# A helical minibinder against endolysin, swap by swap

The starting design was a 68-residue, four-helix minibinder that laid its first helix along endolysin, a phage enzyme that breaks down bacterial cell walls.

Target sequence: MSNRNISNNGIKFTAAFEGFRGTAYKATKNEKYFTIGYGHYGADVKEGQKITEGQGLLLLHKDMAKAVAAVDAVAHPTLNQSQFDAMCDLVYNAGAGVIAASTGTGQALRKGDVATLRNKLTQFHYQNGKSLLGLRRRAAGRVALFDGMLWQQAEAIGRGAK

Starting binder: MSEFEKRRTVRQALARIFAGGSELLEDAKKKLKEMGYKNLEKKKDIAIKALHEGVLFRDVFESFLKNK

Here is the predicted structure of the unmutated complex.
């Protein structure tokens, strides 16, 4: 049984685009729980809690576990670590449905068709002909990550996208 | 479904709606309506403006939660 996981490089890429909040807050007044770190929301977060970025990354690892497992369950064994990491970022952001067997992305992932996967990643930002800056930047960064760049360079490429 | 998972489901549905090109666009809209989110077209226009201005997707999502 496969047991692949997102790498340190991959999770730092995701963390960079999630953004860090080191002190607990509520997104809205009516939310049941606090949020902290890289978007971690749960009963375990206490009012006034403060964490480091390293602690935030541990929470992000936990929160990404379902997405990582979903990718690992179907990803062709020939995907390299950087390609695997990029798929984890996609599924965490958009949900496991985007890699379902009925989708072109899901089929390419199962076949190890990395050229098609890369092409699908470049397209994951359009909204009926409109270009959305925030999603365009993450998509461009994710493609750079897929191509094997270190997370710092992938983030810089993404944030420079227009 | 836990409160974490419900919240994550909303965020993932928004990502599909705003990313475009998704084969699951109508499924994402259906999920949000079933979870009680109204006026999706108006909320979409507001979110698109913020994303064009460089607001992080997480912050757009958190604002979306405000007006269920």
């Amino acid at each position: 049984m496969s047991n692949r996981n997102i790498s340190n490089n991959g999770i730092k890429f995701t963390a960079a685009f999630e953004g860090f909040r080191g002190t607990a807050y509520k997104a809205t007044k009516n939310e049941k729980y606090f949020t902290i770190g890289y978007g971690h929301y749960g009963a375990d977060v206490k009012e006034g809690q403060k964490i480091t970025e390293g602690q935030g990354l541990l929470l992000l690892h936990k929160d990404m576990a379902k997405a990582v497992a979903a990718v690992d369950a179907v990803a062709h064994p020939t995907l390299n670590q950087s390609q695997f990491d990029a798929m984890c970022d996609l599924v965490y952001n958009a949900g496991a449905g985007v890699i379902a067997a009925s989708t072109g992305t899901g089929q390419a992932l199962r076949k190890g068709d990395v050229a098609t996967l890369r092409n699908k990643l470049t397209q994951f930002h359009y909204q009926n002909g409109k270009s959305l800056l925030g999603l365009r930047r993450r998509a461009a960064g994710r493609v750079a990550l897929f191509d094997g760049m270190l997370w710092q360079q992938a983030e810089a490429i993404g944030r420079g996208a227009k | 479904m836990s409160e974490f998972e419900k919240r994550r489901t909303v965020r993932q549905a928004l990502a599909r709606i705003f990313a475009g090109g998704s084969e699951l666009l109508e499924d994402a809209k259906k999920k949000l309506k079933e979870m009680g989110y109204k006026n999706l077209e108006k909320k979409k226009d507001i979110a698109i403006k913020a994303l064009h201005e460089g607001v992080l997707f997480r912050d757009v999502f958190e604002s979306f939660l405000k007006n269920k």

From that helix, the binder's Arg7 and Arg11 formed salt bridges with the target's Glu31 and Glu18, while its Arg8, Gln12, Ala15 and Arg16 met the target stretch from Tyr92 to Gly95. Helix 2 reached target Thr103, helix 3 sat by target Leu132, and helix 4 lay against target Tyr25, Ala27 and Thr28.

All structures and outcomes here were computed predictions, untested by experiment. Each step applied one or two swaps to the best design so far.

## Helix 1 and the target's backbone

Step 1 changed Arg11 to Lys and Gly54 to Phe, and predicted affinity fell sharply. Arg11 had paired with target Glu18, despite the like charge of target Arg138 nearby, and Gly54 had only grazed target Leu133. A shorter lysine may have missed the glutamate, or a ring may have strained the binder's loop, but the variant could not be placed reliably enough to tell.

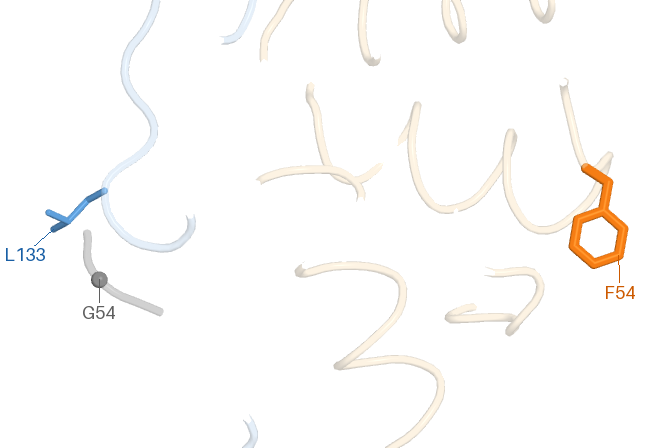
Gly54 to Phe near target Leu133, overlaid on the earlier pose, with the old side chain gray, the new one orange and the target blue. The close-ups each come from a single predicted structure, whose polar contacts are dashed; the text goes by what most predictions agree on, which may be fewer bonds.

In step 2, Ala19 to Asp made a far poorer predicted binder. The alanine had rested against target Phe124, its backbone hydrogen-bonded to that of target His125. No dependable pose emerged for the aspartate. Such a close approach probably left little room for a larger side chain, or for the water that a charge needs.

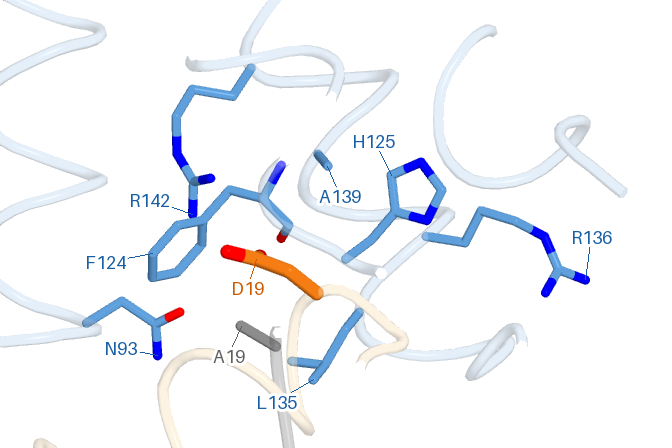
Ala19 to Asp, overlaid on the earlier pose, among target residues including Phe124, His125 and Leu135.

Gln12 to Met, in step 3, was predicted to diminish binding greatly. Gln12 had lain against target Ala94 and Gly95 and hydrogen-bonded to the backbone of target Tyr92. Methionine is similar in size but has no amide to donate that bond, a plausible cause, although the variant's position was uncertain.

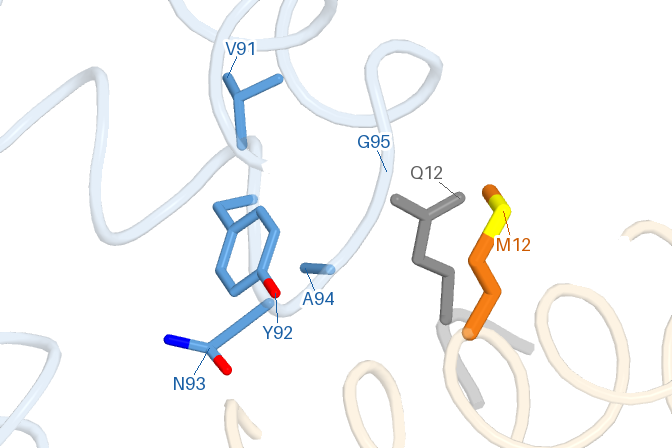
Gln12 to Met beside the target stretch from Val91 to Gly95.

Step 4 swapped Ile17 to Asn, and predicted affinity dropped steeply. Ile17 had merely brushed target Gln127, so its contacts did not explain why the variant lacked a clear binding mode. Asparagine is polar and a poor helix former, and may have unsettled the binder's own fold.

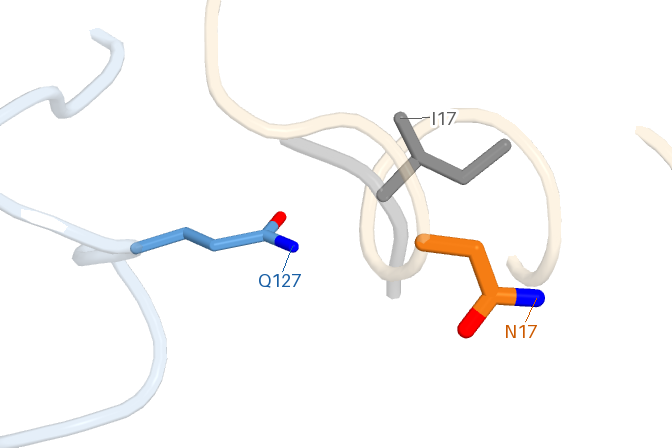
Ile17 to Asn next to target Gln127.

## The binder's two ends and the loop before helix 4

Step 5 combined Gly20 to Ala with Glu62 to Phe, a pair predicted to destabilize the complex severely. Gly20 had shared a backbone hydrogen bond with target Tyr126. Glu62 had hydrogen-bonded to target Tyr25 and leaned on target Ala27. An added methyl could have crowded the first site, and phenylalanine could not supply the bond at the second, but there was no trustworthy model to check.

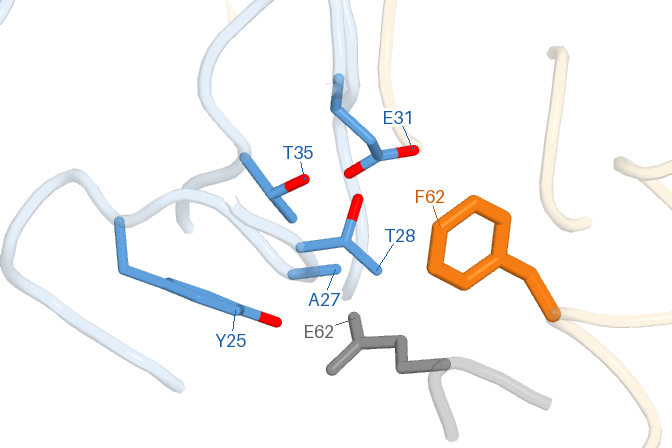
Glu62 to Phe, overlaid on the earlier pose, near target Tyr25, Ala27 and Thr28.

With Phe4 to Leu and Leu56 to Glu in step 6, predicted affinity rose substantially. Leu4 kept the phenylalanine's contact with target Tyr41 but no longer reached target Asp63. In the loop, Leu56 had hardly engaged the target, whereas Glu56 formed a salt bridge with target Arg137.

Elsewhere, binder Leu51 gained contacts with target Leu132 and Leu133, while binder Arg8 and Glu23 lost hydrogen bonds to the target's backbone. The new charge pair seemed the likeliest benefit, though this step could not separate the swaps. Both were carried forward.

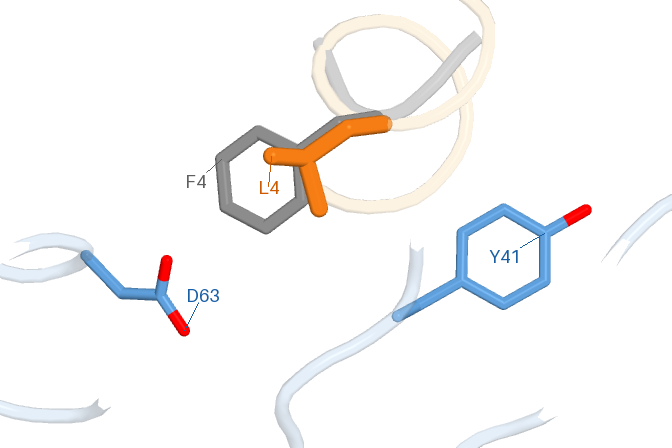
Phe4 to Leu with target Tyr41 and Asp63.

Step 7 changed Glu3 to Thr and Leu65 to Glu, giving a much poorer predicted binder. Glu3 had rested on target Tyr33, and Leu65 had skimmed target Ala27, Thr28 and Glu31. The variant found no convincing placement. Threonine may have weakened the start of helix 1, or the new glutamate may have been repelled by target Glu31.

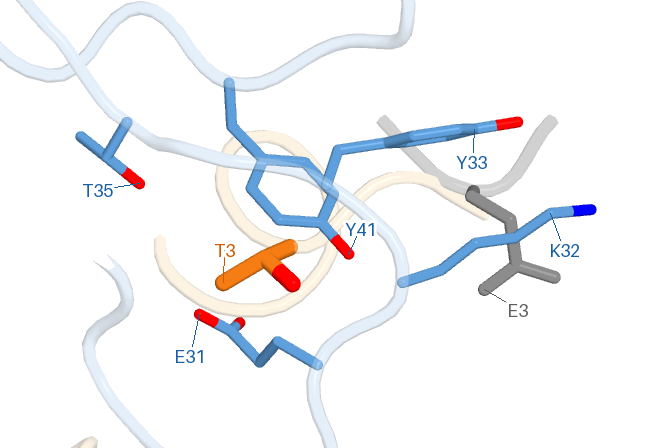
Glu3 to Thr, overlaid on the earlier pose, near target Lys32, Tyr33 and Tyr41.

Arg58 to Lys and Glu62 to Asp followed in step 8, and predicted affinity decreased markedly. Arg58 had hydrogen-bonded to the backbone of target Glu18, and Glu62 to target Tyr25. Both swaps preserved charge, yet the complex could no longer be modelled with confidence, suggesting that reach or shape mattered for at least one of them.

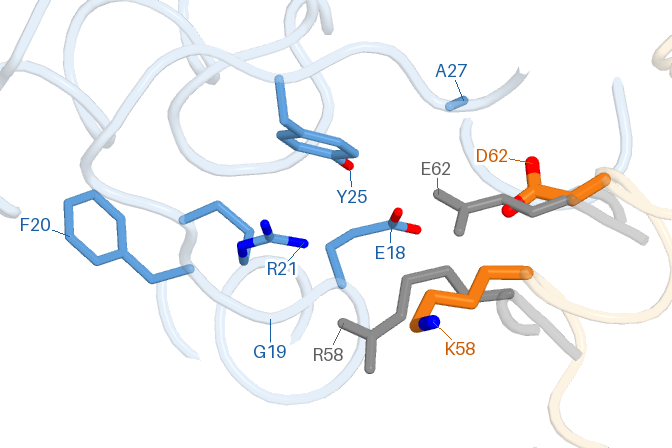
Arg58 to Lys and Glu62 to Asp, with target residues including Glu18, Arg21 and Tyr25.

## The target segment from Gln127 to Leu135

Step 9, Phe18 to Leu, was predicted to boost binding. The phenylalanine had made only glancing contact with target Tyr126, Gln127, Leu132 and Leu135. With leucine there, the binder's backbone hydrogen-bonded to target Gln127. The smaller, still hydrophobic side chain perhaps let the end of helix 1 settle against this target loop. Leu18 joined the best design so far.

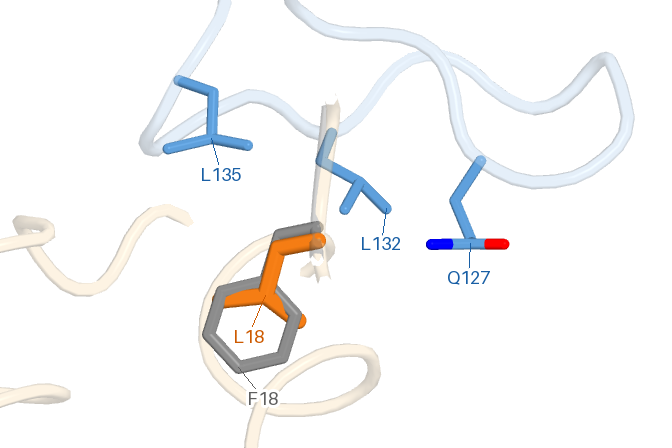
Phe18 to Leu near target Gln127, Leu132 and Leu135.

Step 10 paired His52 to Glu with Phe57 to Tyr, and predicted affinity fell a long way. Glu52 kept the histidine's contact with target Lys130 and added a salt bridge to it, while Tyr57 lay on target Leu135 as phenylalanine had. However, the bridge between binder Glu56 and target Arg137 disappeared. The new hydroxyl may have shifted the adjoining loop, but neither swap was tested alone.

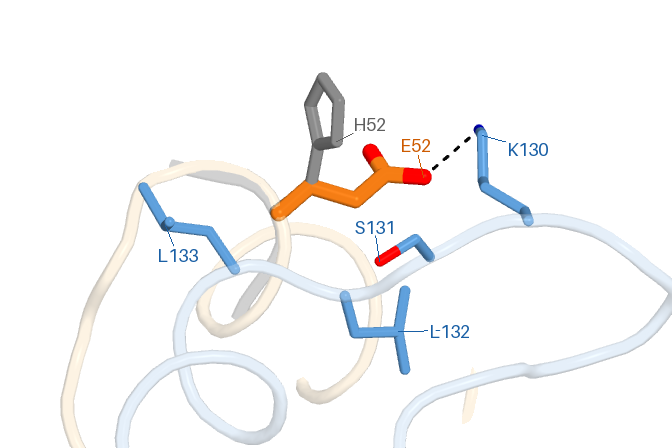
His52 to Glu beside the target stretch from Lys130 to Leu133.

In step 11, Arg7 to Phe and Leu51 to Gln were predicted to destabilize the complex strongly. Phe7 still met target Tyr41 but could not replace arginine's salt bridge with target Glu31. Gln51 held on to target Gly134 while giving up leucine's packing against target Leu132 and Leu135 and its backbone bond to target Leu133. Losing either the charge pair or the hydrophobic contact could have been costly.

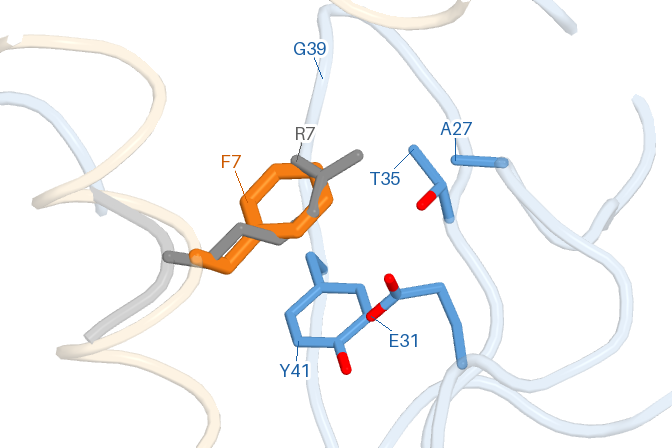
Arg7 to Phe near target Glu31, Thr35 and Tyr41.

## Polar side chains along helix 1

Step 12 changed Arg7 to Lys and Gln12 to Leu, and the result was a far poorer predicted binder. Arg7 had bridged to target Glu31 while lying along target Tyr41, and Gln12 had bonded to the backbone of target Tyr92. The new arrangement was unresolved. Leucine, like methionine earlier, lacked the amide for that bond, though the lysine may have contributed too.

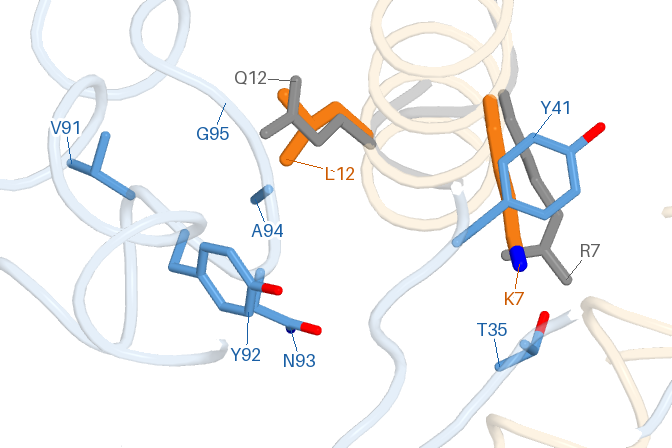
Gln12 to Leu and Arg7 to Lys, overlaid on the earlier pose, with target Tyr41, Tyr92 and Ala94.

## The loop facing target Arg137

Glu56 to Arg and Lys66 to Ser, in step 13, lowered predicted affinity sharply. Ser66 touched target Thr28 just as lysine had. Arg56 traded the salt bridge with target Arg137 for a hydrogen bond to the backbone of target Glu18. Binder Gly54 also lost its backbone bond to target Arg137, and binder Arg16 its bond to target Ala94. The charge reversal looked the more likely cause.

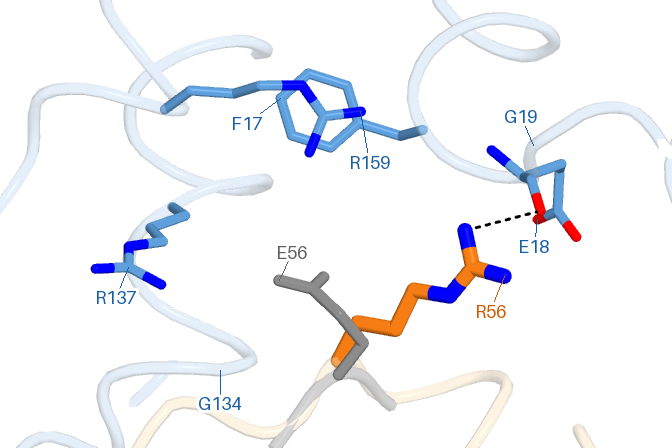
Glu56 to Arg with target Glu18, Arg137 and Arg159.

Step 14 made the single swap Glu56 to Lys, which was predicted to diminish binding heavily. Lys56 left target Arg137, bonded to the backbone of target Ala16 and sat near the like charge of target Arg159. Some contacts appeared elsewhere, but binder Gln12 and Leu18 lost their hydrogen bonds to the target. This lone swap supported the idea that the target's arginines favored a negative partner here.

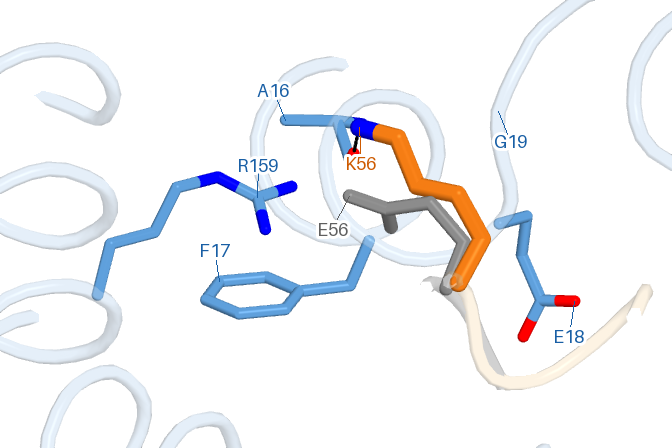
Glu56 to Lys near target Ala16, Gly19 and Arg159, with the old binder overlaid on the new pose.

After Val55 to Gln and Glu56 to Asn in step 15, predicted affinity was much lower. Val55 had only skirted target Gly134, and neither new side chain found a lasting partner. The links from binder positions 54 and 56 to target Arg137 were both lost. A shorter, neutral amide seemed no substitute for glutamate, although Gln55 may have shared the blame.

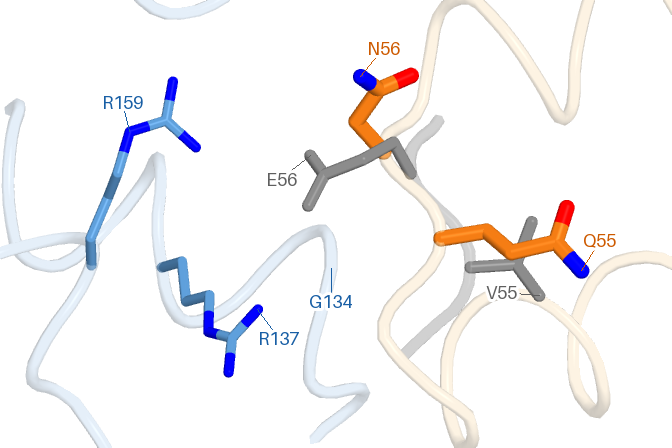
Glu56 to Asn and Val55 to Gln, with target Gly134, Arg137 and Arg159.

## Around the two ends of helix 1

Step 16 shortened Glu3 to Asp, and predicted affinity decreased greatly. Glu3 had been in only faint contact with the target in this design, whereas Asp3 formed a salt bridge with target Lys32 and pressed against target Tyr33. Farther away, binder Ile17 and Leu18 lost their backbone bonds to target Gln127, as did binder Gly54 to target Arg137. The local gain may have come with a shift of the whole binder.

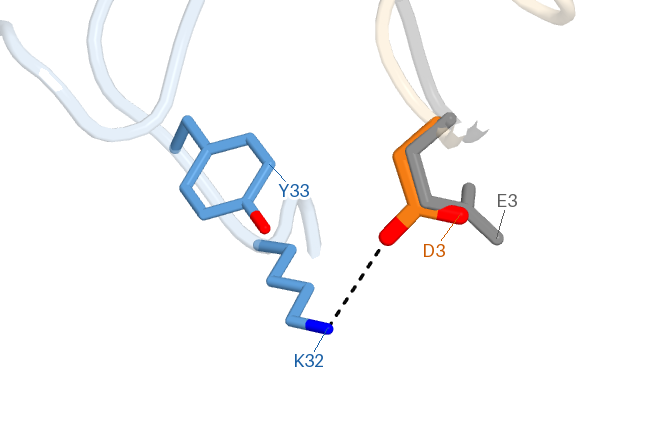
Glu3 to Asp beside target Lys32 and Tyr33.

Lys44 to Gly, in step 17, was predicted to destabilize the complex substantially. The lysine had scarcely reached target Gln127, and glycine made no persistent contact. Binder Ile17 and Leu18 again lost their bonds to that glutamine. Glycine tends to loosen helices, so the effect may have been indirect, through a less stable helix 3.

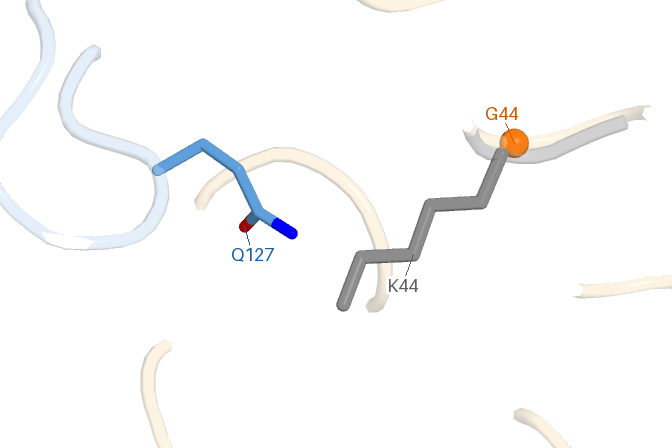
Lys44 to Gly near target Gln127.

Step 18 changed Leu4 to Phe and His52 to Glu, and predicted affinity increased. Where leucine had met only target Tyr41, the ring also reached target His40, Asp63 and Tyr92. Glu52 added a salt bridge to the existing contact with target Lys130 and touched target Leu132. Binder Arg8 gained a bridge to target Glu18, and both it and binder Gln12 made new bonds to the target's backbone.

Both swaps were kept, and neither could take sole credit. The result did suggest that Glu56 had driven the gain in step 6, and Tyr57 the loss in step 10.

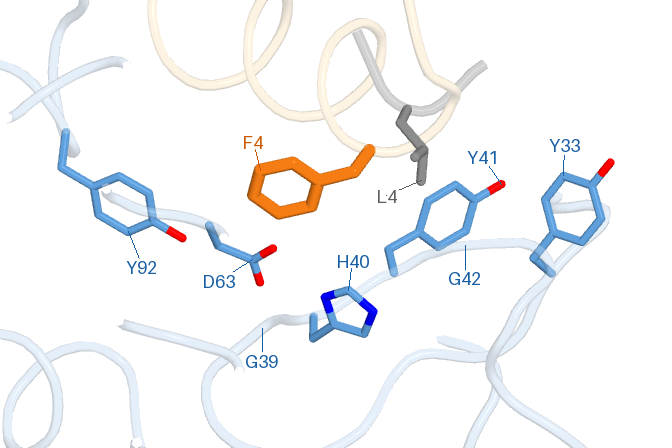
Leu4 to Phe among target His40, Tyr41, Asp63 and Tyr92.

In step 19, Glu3 to Val and Ala19 to Glu gave a much poorer predicted binder. Glu3 had lain against target Tyr33, and Ala19 against target Phe124 and His125. The variant had no well-defined pose. As with aspartate, a larger, charged residue probably fitted badly at position 19, though valine's part was unknown.

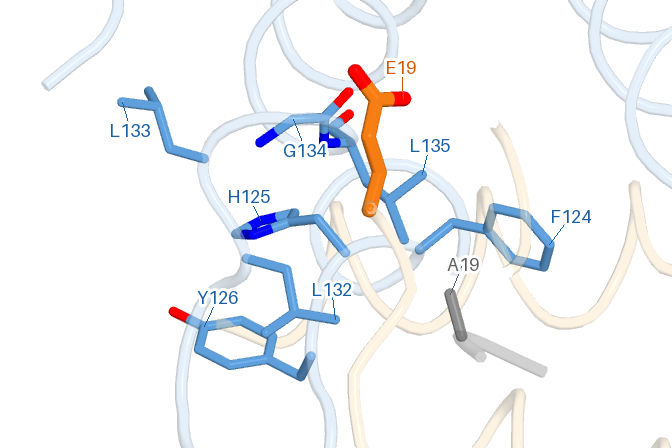
Ala19 to Glu, overlaid on the earlier pose, near target Phe124, His125 and Leu135.

## What this endolysin wants from a binder

The best design overall came from step 18 and was a far better predicted binder than the start. It differed by Phe18 to Leu, His52 to Glu and Leu56 to Glu, with position 4 back at phenylalanine.

Final binder: MSEFEKRRTVRQALARILAGGSELLEDAKKKLKEMGYKNLEKKKDIAIKALEEGVEFRDVFESFLKNK

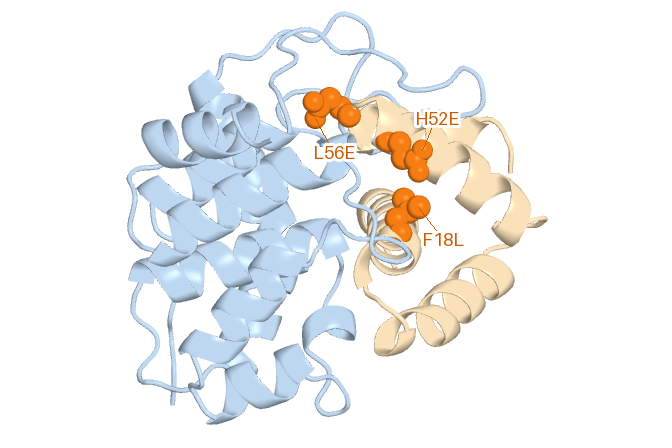
The final complex, with the target pale blue, the binder pale orange and the side chains that differ from the start as orange spheres.

The predictions favored a first helix with arginines at 7, 8 and 11 facing target Glu31 and Glu18, and a glutamine at 12 bonding to the target's backbone around Tyr92. In the best design, an aromatic ring at 4 lay by target Tyr41, a leucine at 18 accompanied backbone bonding to target Gln127, and a small alanine at 19 fitted against target Phe124 and His125.

Beyond that helix, they favored hydrophobic Leu51 and Phe57 on the target's Leu132 and Leu135 patch, with glutamates at 52 and 56 meeting target Lys130 and Arg137. The evidence was stronger for position 56 than for 52, and positions changed only in pairs remained less certain.

The clearest things to avoid were a positive charge at 56, an acidic residue at 19 and a nonpolar one at 12. Swaps that preserved charge, or altered residues with little target contact such as Ile17 and Lys44, could still cut predicted affinity sharply. A new salt bridge came with a better prediction only when the existing links to target Gln127 and Arg137 survived.